User: Which surface does this minibinder cover on its target, a DUF222 domain-containing protein from Streptomyces?

Target: MAWIQAQQVGLLADIEADALDARPDGMGWADYDWDFACEDVACALKLSGNTAAERLAVATALEGRFPTTVGLLERGEICYLQAKAVTEVTGTLDPEAAGRVEAMVLPKMPGQSVGQTRRALNRRC

Starting binder: SIEDIIRRIREGFRVVDKSGLSEQSKELLKALVILNLLEEDGVEDYKDEVEELIKEARRSRRKRR

In silico complex, binder last:
């Protein structure tokens, strides 16, 4: 259910943000603290480490860079795999470029398959 | 059964409580445990209650200024 998936995205992103804020001053942050949050999430939800890592990364990107895409997912207008594609295809772009690509493709996404969405995103990157 | 759902929630919460996460993140992850169980069962009757739980968990702020 797309509404549930949108809630999971928000909660996962909040957990990631909190883990980063809890990082001690002067320590390397991303690899160590992120790994602990990932393992705890995987354990609690009975997911593989790879699945937990993927969901955390996608959630963080969606909430940080693409909140409008999250809105569509929450309303059931797109599926999770379409939202995930936005984060994956734009992964090499800076925030402004990624936002422009999102704005061009988002209005078309409700009528597209996942493959059509990926191709539309790729054409604009 | 309801007994199975309650048992599974308690098991998940125990795993979360043993984690090294902050108290705020434990609350967020407990909400995720509940969401996963509801998604698995497809029970929509609890949507309003779950939505309020999520809002409370996300409203929690660390005490810093």
């Amino acid at each position: 259910m797309a509404w549930i998936q949108a809630q999971q995205v928000g909660l996962l992103a909040d957990i990631e943000a909190d883990a980063l804020d809890a990082r001690p001053d002067g320590m390397g942050w991303a690899d160590y603290d992120w790994d602990f949050a990932c393992e705890d999430v995987a354990c609690a939800l009975k997911l593989s480490g790879n699945t937990a890592a993927e969901r955390l990364a996608v959630a963080t990107a969606l909430e940080g860079r693409f909140p409008t895409t999250v809105g569509l997912l929450e309303r059931g207008e797109i599926c999770y795999l379409q939202a995930k594609a936005v984060t994956e295809v734009t992964g090499t772009l800076d925030p402004e470029a990624a936002g422009r690509v999102e704005a061009m493709v988002l209005p078309k996404m409700p009528g597209q398959s996942v493959g059509q969405t990926r191709r539309a995103l790729n054409r604009r990157c | 059964s309801i007994e199975d759902i309650i048992r599974r929630i308690r098991e998940g919460f125990r795993v979360v409580d043993k984690s090294g996460l902050s108290e705020q993140s434990k609350e967020l992850l407990k909400a995720l445990v509940i969401l996963n169980l509801l998604e698995e069962d497809g029970v929509e009757d609890y949507k309003d209650e779950v939505e309020e739980l999520i809002k409370e968990a996300r409203r929690s702020r660390r005490k810093r200024r």

Advisor: It covers a mostly helical face, from target Met1 to Asp18 and from Ala37 to Leu45. Target Leu11, Leu12, Ile15, Val41, Ala44 and Leu45 form a hydrophobic patch, bordered by the acidic Asp14, Asp18 and Asp40. Every structure and binding outcome here is computed, and none is measured.

User: Does Val16Leu+Leu32Ile in the binder help or hurt?

Advisor: It is predicted to hurt. Leu16 sits more firmly against target Ala44, and Ile32 adds target Leu45 while keeping Gln8, Leu11 and Leu12. However, binder Glu39 loses its hydrogen bond to target Gln8. That may outweigh the added packing, though neither mutation can be blamed alone.

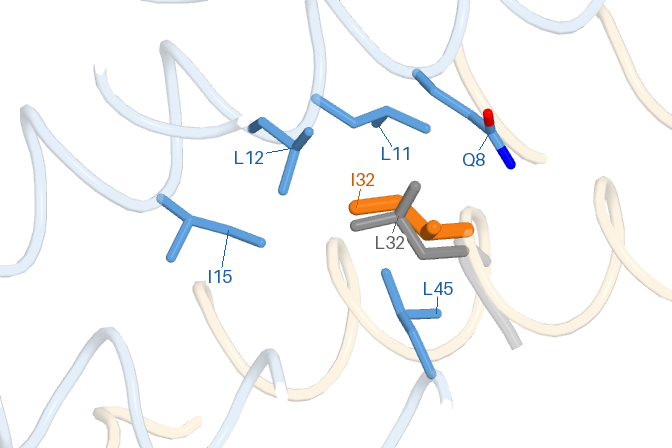
Leu32Ile, with the old side chain gray, the new one orange, and target Gln8, Leu11, Leu12, Ile15 and Leu45 blue. In every panel, a dashed line is a polar contact in that particular model; the description keeps to bonds found in a majority of the models.

User: Would it bind better or worse after Leu28Ala+Ile54Leu?

Advisor: Neither, predicted binding is similar. Ala28 keeps target Ile15 but lets go of Leu11 and Asp14, while Leu54 trades target Leu11 for Trp3. Binder Leu32 gains target Leu45, so gains may offset losses. The starting design remains the current lead.

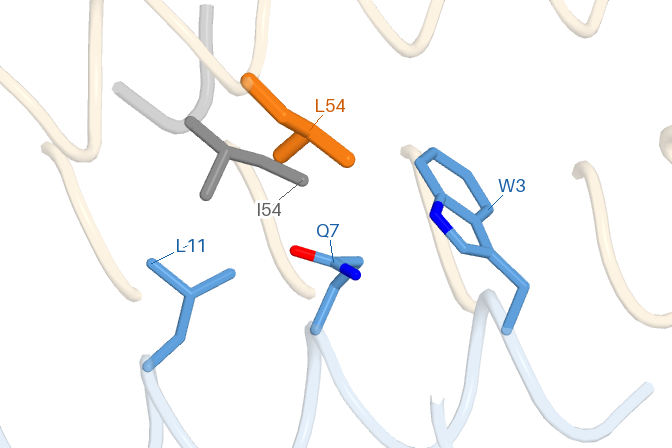
Ile54Leu beside target Trp3, Gln7 and Leu11.

User: How does binding shift, if at all, with Glu11Ala?

Advisor: It doesn't shift in the predictions. Binder Glu11 only grazes target Lys46, and alanine makes no lasting contact, so these opposite charges seem to contribute little. The mutation is not kept.

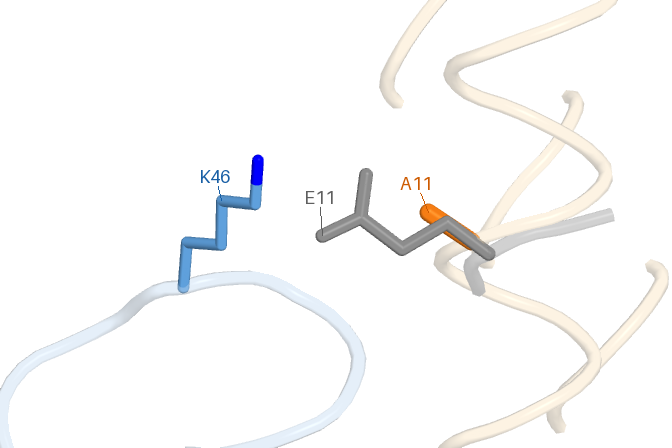
Glu11Ala with target Lys46.

User: Is the Leu29Val variant predicted to be the better binder?

Advisor: No, predicted worse. Leu29 spans target Ile15, Val41, Ala44 and Leu45, whereas valine reaches only Ile15. It is probably too short to bridge the two target helices.

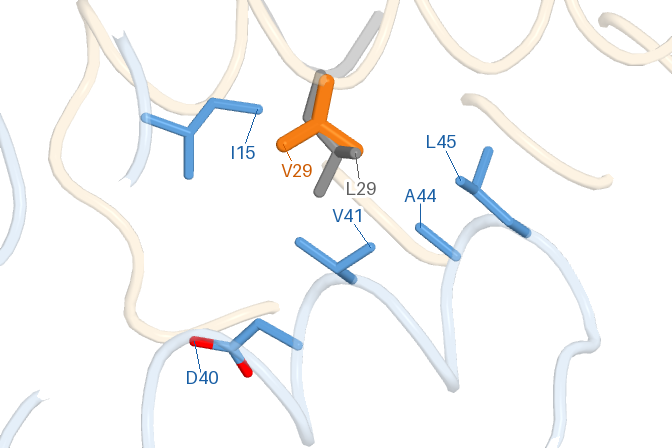
Leu29Val among target Ile15, Asp40, Val41, Ala44 and Leu45.

User: Is binding diminished in the Leu28Ile+Leu29Gln variant?

Advisor: Yes, predicted binding is diminished. The two leucines cover much of the hydrophobic patch, but the variant cannot be placed reliably, so its contacts are unknown. Burying a polar glutamine could be costly, although its effect cannot be separated from the isoleucine's.

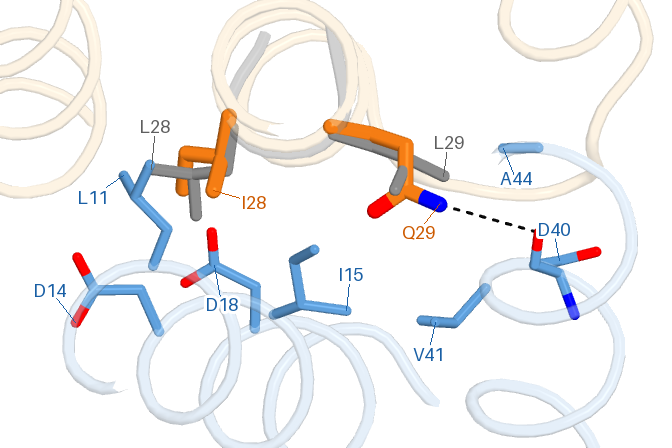
Leu28Ile+Leu29Gln with target residues including Leu11, Ile15, Val41 and Ala44.

User: Does Ile54Val help or hurt?

Advisor: It helps, according to the prediction, and this variant becomes the current lead. Both side chains rest on target Gln7 and Leu11, so the contacts don't explain the gain. Valine, one carbon smaller, may simply fit more easily.

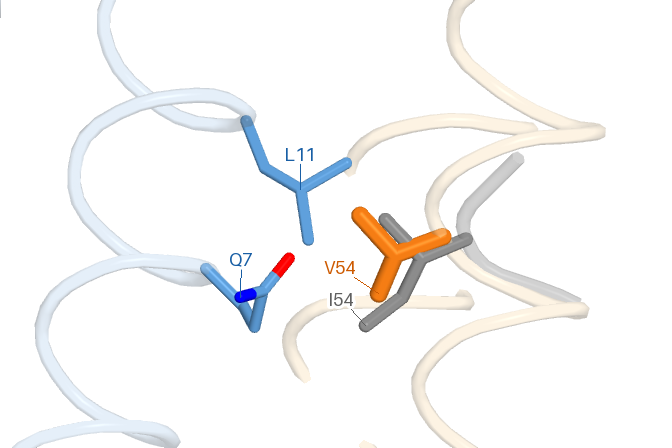
Ile54Val beside target Gln7 and Leu11.

User: Would the current lead bind better or worse after Ala31Arg?

Advisor: Neither, it is expected to be similar. Ala31 lies against target Leu11, which arginine only brushes. Elsewhere, target Asp18 gains a contact with binder Arg61 but loses its hydrogen bond to binder Ser22, among other exchanges. The current lead is unchanged.

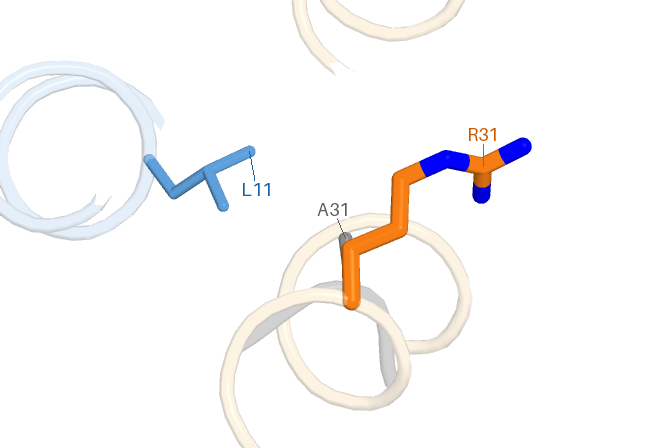
Ala31Arg with target Leu11.

User: Can you tell me how binding shifts, if at all, with Lys47Arg?

Advisor: Predicted binding shifts upward, and Lys47Arg joins Ile54Val in the current lead. Both residues lean on target Trp3. Arginine's flat, positive guanidinium group may suit the aromatic ring better, though no new contact appears.

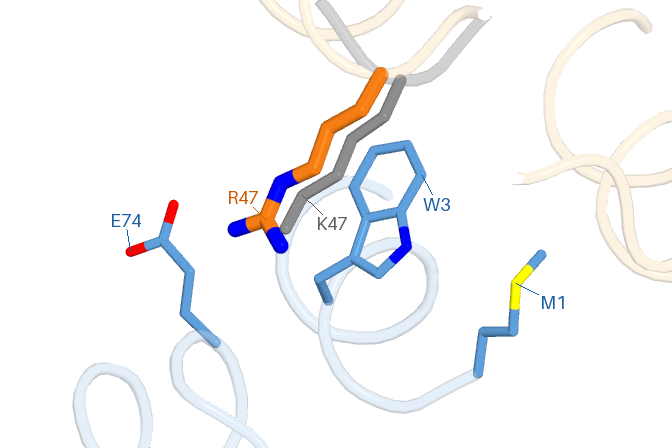
Lys47Arg with target Met1, Trp3 and Glu74.

User: Is the Arg61Leu variant predicted to be the better binder?

Advisor: Yes, predicted better, so the current lead takes this mutation too. Arg61 skims target Asp18, and Leu61 skims target Asp14. Such faint contacts leave the improvement unexplained.

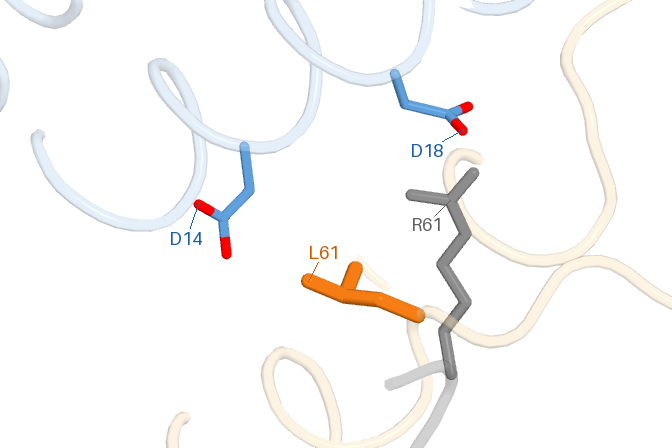
Arg61Leu near target Asp14 and Asp18.

User: Is binding diminished in the Arg47Glu variant?

Advisor: Yes, greatly diminished in the prediction. Glutamate gives up arginine's contact with target Trp3, and binder Glu44 comes off target Met1. An aromatic ring with the acidic target Glu74 nearby plausibly favors a positive side chain, which fits both lysine and arginine holding that contact.

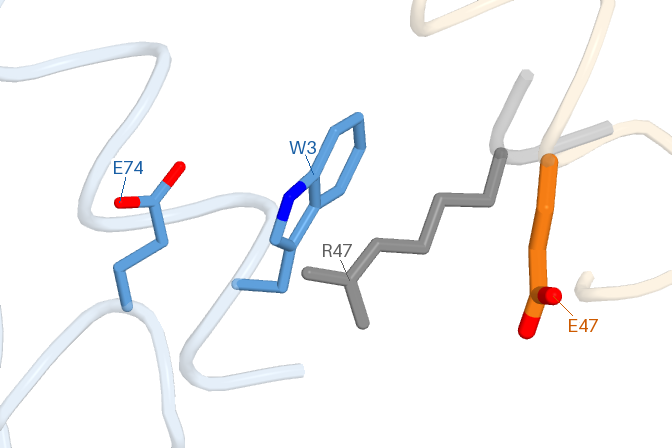
Arg47Glu with target Trp3 and Glu74.

User: Does Leu35His+Arg58His help or hurt?

Advisor: It is predicted to hurt badly. His35 keeps leucine's contacts with target Ile4, Gln7 and Gln8. His58, however, loses arginine's salt bridge to target Asp14 and its packing against Gly10 and Leu11. Binder Arg47 and Val50 also leave target Trp3. The lost bridge is a plausible cause, but a polar ring at position 35 may share the blame.

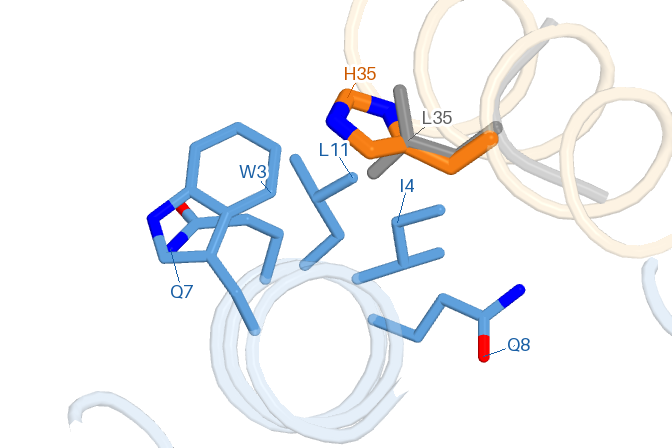
Leu35His among target Trp3, Ile4, Gln7, Gln8 and Leu11.

User: Would it bind better or worse after Leu21Phe?

Advisor: Far worse, as modelled. Phenylalanine keeps target Ala37 and Asp40 and adds Ile15 and Val41, and new polar contacts form elsewhere. Yet binder Leu29 loses target Val41, and binder Ala31 loses target Leu11. The ring may crowd its neighbors, so extra contacts need not mean a better fit.

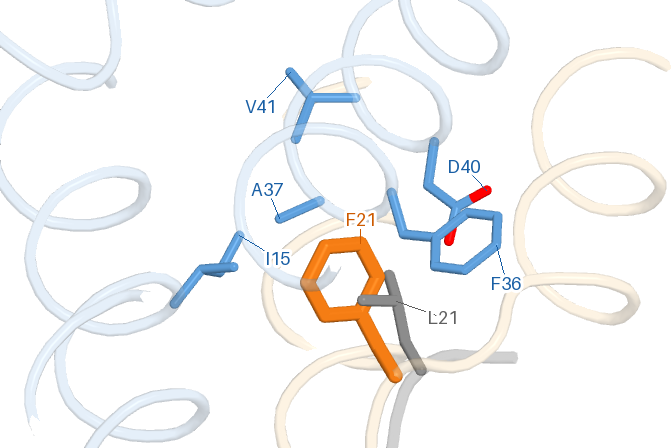
Leu21Phe among target Ile15, Phe36, Ala37, Asp40 and Val41.

User: How does binding shift, if at all, with Val15Asp?

Advisor: It shifts downward in the prediction. Binder Val15 covers target Cys43 and Ala44, while aspartate retains only Cys43. Binder Leu21 and Leu35 also lose target Ala37 and Ile4, respectively. A carboxylate probably gains too little on this nonpolar spot to repay shedding its water.

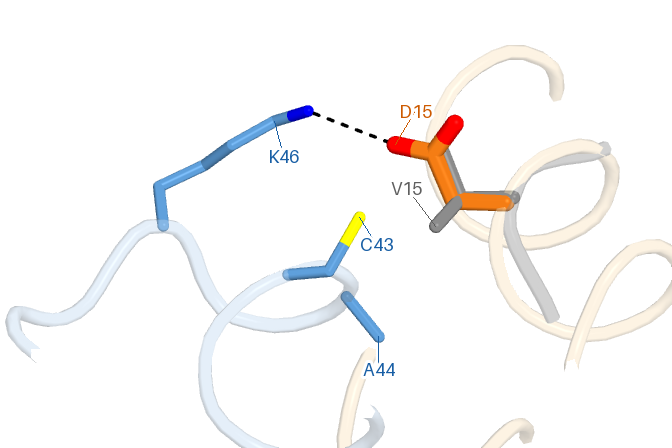
Val15Asp beside target Cys43, Ala44 and Lys46.

User: Is the Leu28Val variant predicted to be the better binder?

Advisor: No, predicted comparable, and it is not carried forward. Valine holds target Leu11 and Ile15 but drops Asp14, while binder Arg64 gains a salt bridge to target Asp18. Position 28 seems to tolerate shortening better than position 29.

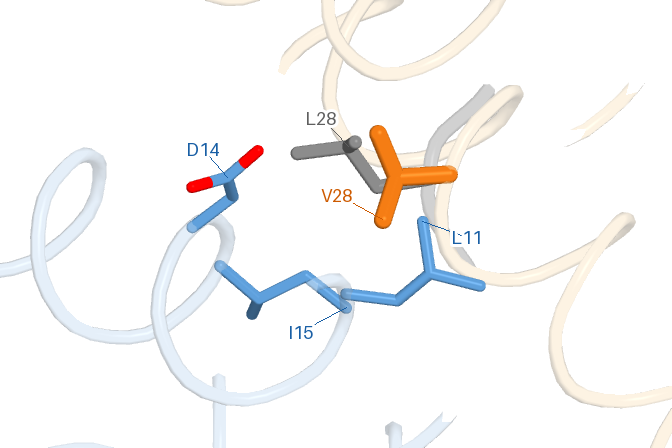
Leu28Val with target Leu11, Asp14 and Ile15.

User: Is binding diminished in the Lys63Arg variant?

Advisor: No, it is predicted to be undiminished, though no better. Neither side chain has a stable contact with the target, and the charge is the same. The current lead keeps lysine.

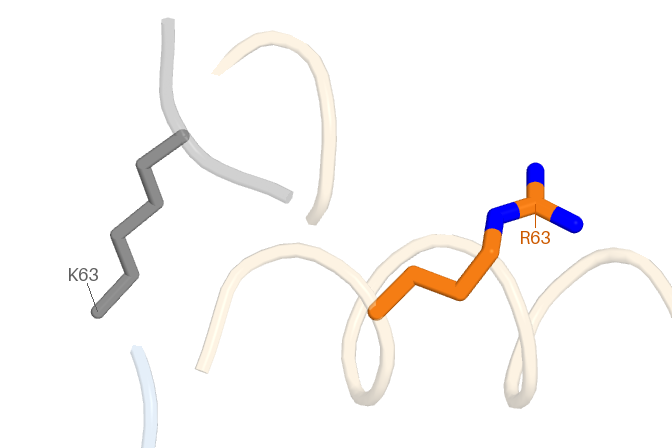
Lys63Arg, with the old binder laid onto the new pose and no target residue near enough to draw.

User: Does Leu29Phe help or hurt?

Advisor: It hurts predicted binding severely. The ring keeps target Ile15, Val41 and Ala44 and adds Asp40, but binder Val15, Ser19 and Leu21 lose their packing against target Ala44, Asp40 and Ala37, respectively. Its bulk may prop that side of the binder away. With valine also worse, the site appears to fit leucine closely.

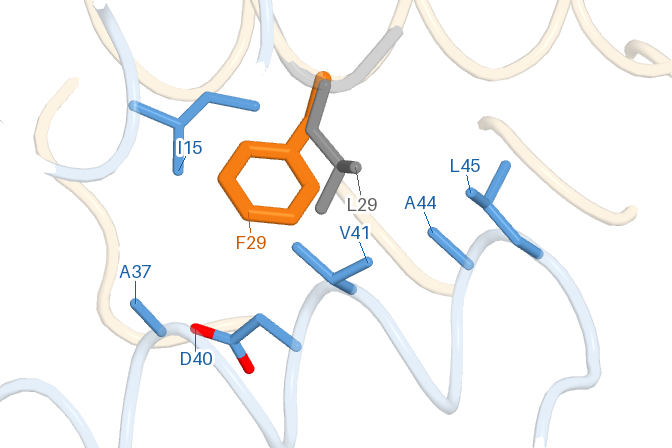
Leu29Phe among target Ile15, Ala37, Asp40, Val41, Ala44 and Leu45.

User: Would it bind better or worse after Glu39Ser?

Advisor: Much worse, by prediction. Glu39 lies against target Ile4 and hydrogen bonds to target Gln5 and Gln8. Serine keeps none of this, probably because its hydroxyl cannot reach those amides.

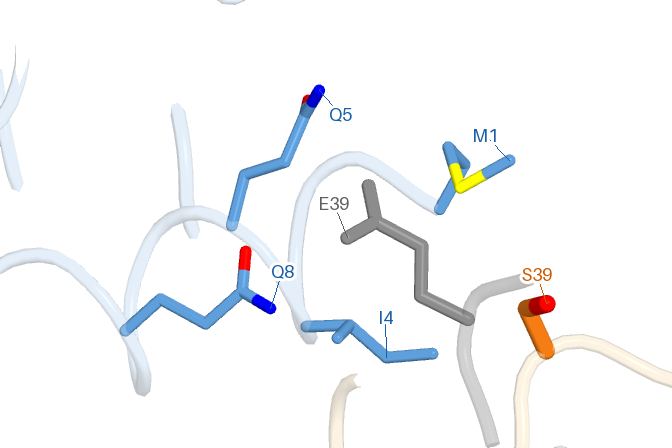
Glu39Ser with target Met1, Ile4, Gln5 and Gln8.

User: How does binding shift, if at all, with Glu39Ile+Glu44Met?

Advisor: Computed binding shifts sharply downward. Ile39 touches target Met1 and Ile4, and Met44 meets target Ile4 where glutamate met Met1. The hydrogen bonds from position 39 to both target glutamines vanish. The serine variant suggests that this loss matters, though Glu44Met may contribute too.

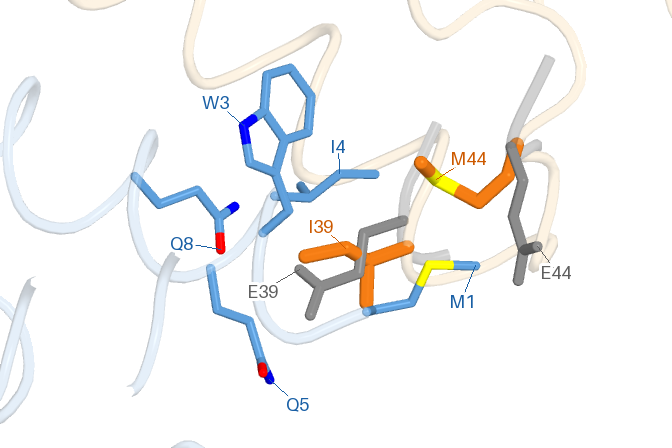
Glu39Ile+Glu44Met with target Met1, Trp3, Ile4, Gln5 and Gln8.

User: Is the Leu28Ala+Ala31Val variant predicted to be the better binder?

Advisor: Yes, predicted better, and it becomes the current lead. Ala28 releases target Leu11 and Asp14 but keeps Ile15, while Val31 puts a larger side chain on target Leu11. Binder Ser25 and Leu61 now reach target Ile15, and binder Arg64 forms a salt bridge with target Asp18. Moving bulk one helical turn along may let the binder settle better, but neither mutation is tested alone.

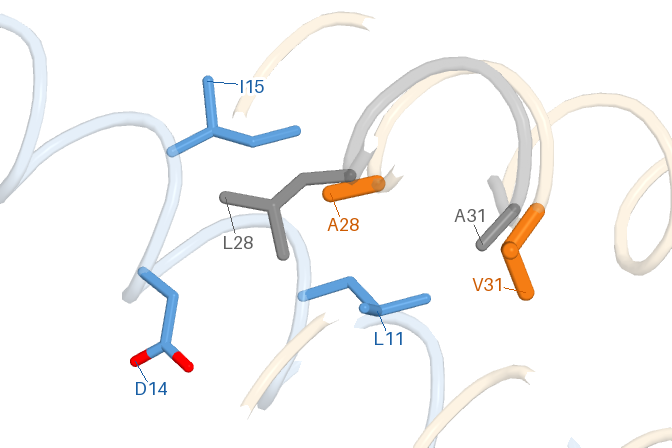
Leu28Ala+Ala31Val beside target Leu11, Asp14 and Ile15.

User: Which design is best overall?

Advisor: The one carrying Leu28Ala+Ala31Val+Lys47Arg+Ile54Val+Arg61Leu. It is predicted to bind far better than the start, and its interface is modelled with confidence.

Final binder: SIEDIIRRIREGFRVVDKSGLSEQSKEALKVLVILNLLEEDGVEDYRDEVEELVKEARRSLRKRR

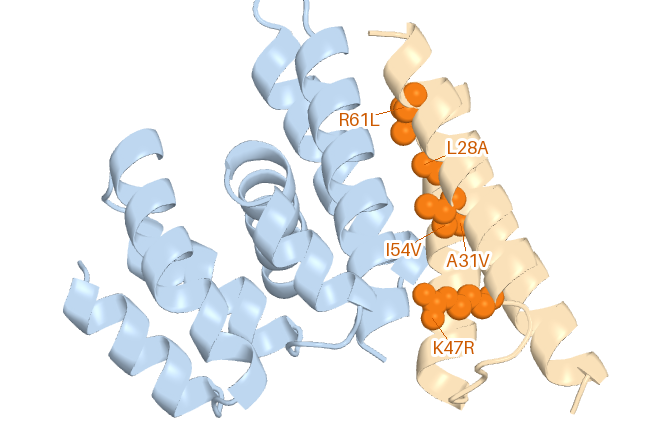
The final complex, with the target pale blue, the binder pale orange, and side chains that differ from the start as orange spheres.

User: What does this target want from a binder?

Advisor: The predictions favor a closely fitted aliphatic center. That means binder Leu29 bridging target Ile15 and the helix carrying Val41, with binder Leu32 and Leu35 alongside, and binder Val15 and Leu21 on the flank. They also favor binder Ala28 paired with Val31 over target Ile15 and Leu11, plus valine at 54 and leucine at 61.

Around that center, they favor long, charged side chains. Binder Glu39 reaches target Gln5 and Gln8, binder Arg47 lies on target Trp3, and binder Arg58 pairs with target Asp14. In the final model, binder Arg62, Arg64 and Arg65 add salt bridges along the target's acidic edge, though no variant tests them.

The predictions argue against phenylalanine at binder positions 21 and 29, valine at 29, an acid at 15 or 47, and giving up the hydrogen bonds of Glu39. Histidines at 35 and 58 also fare poorly, but are judged only as a pair.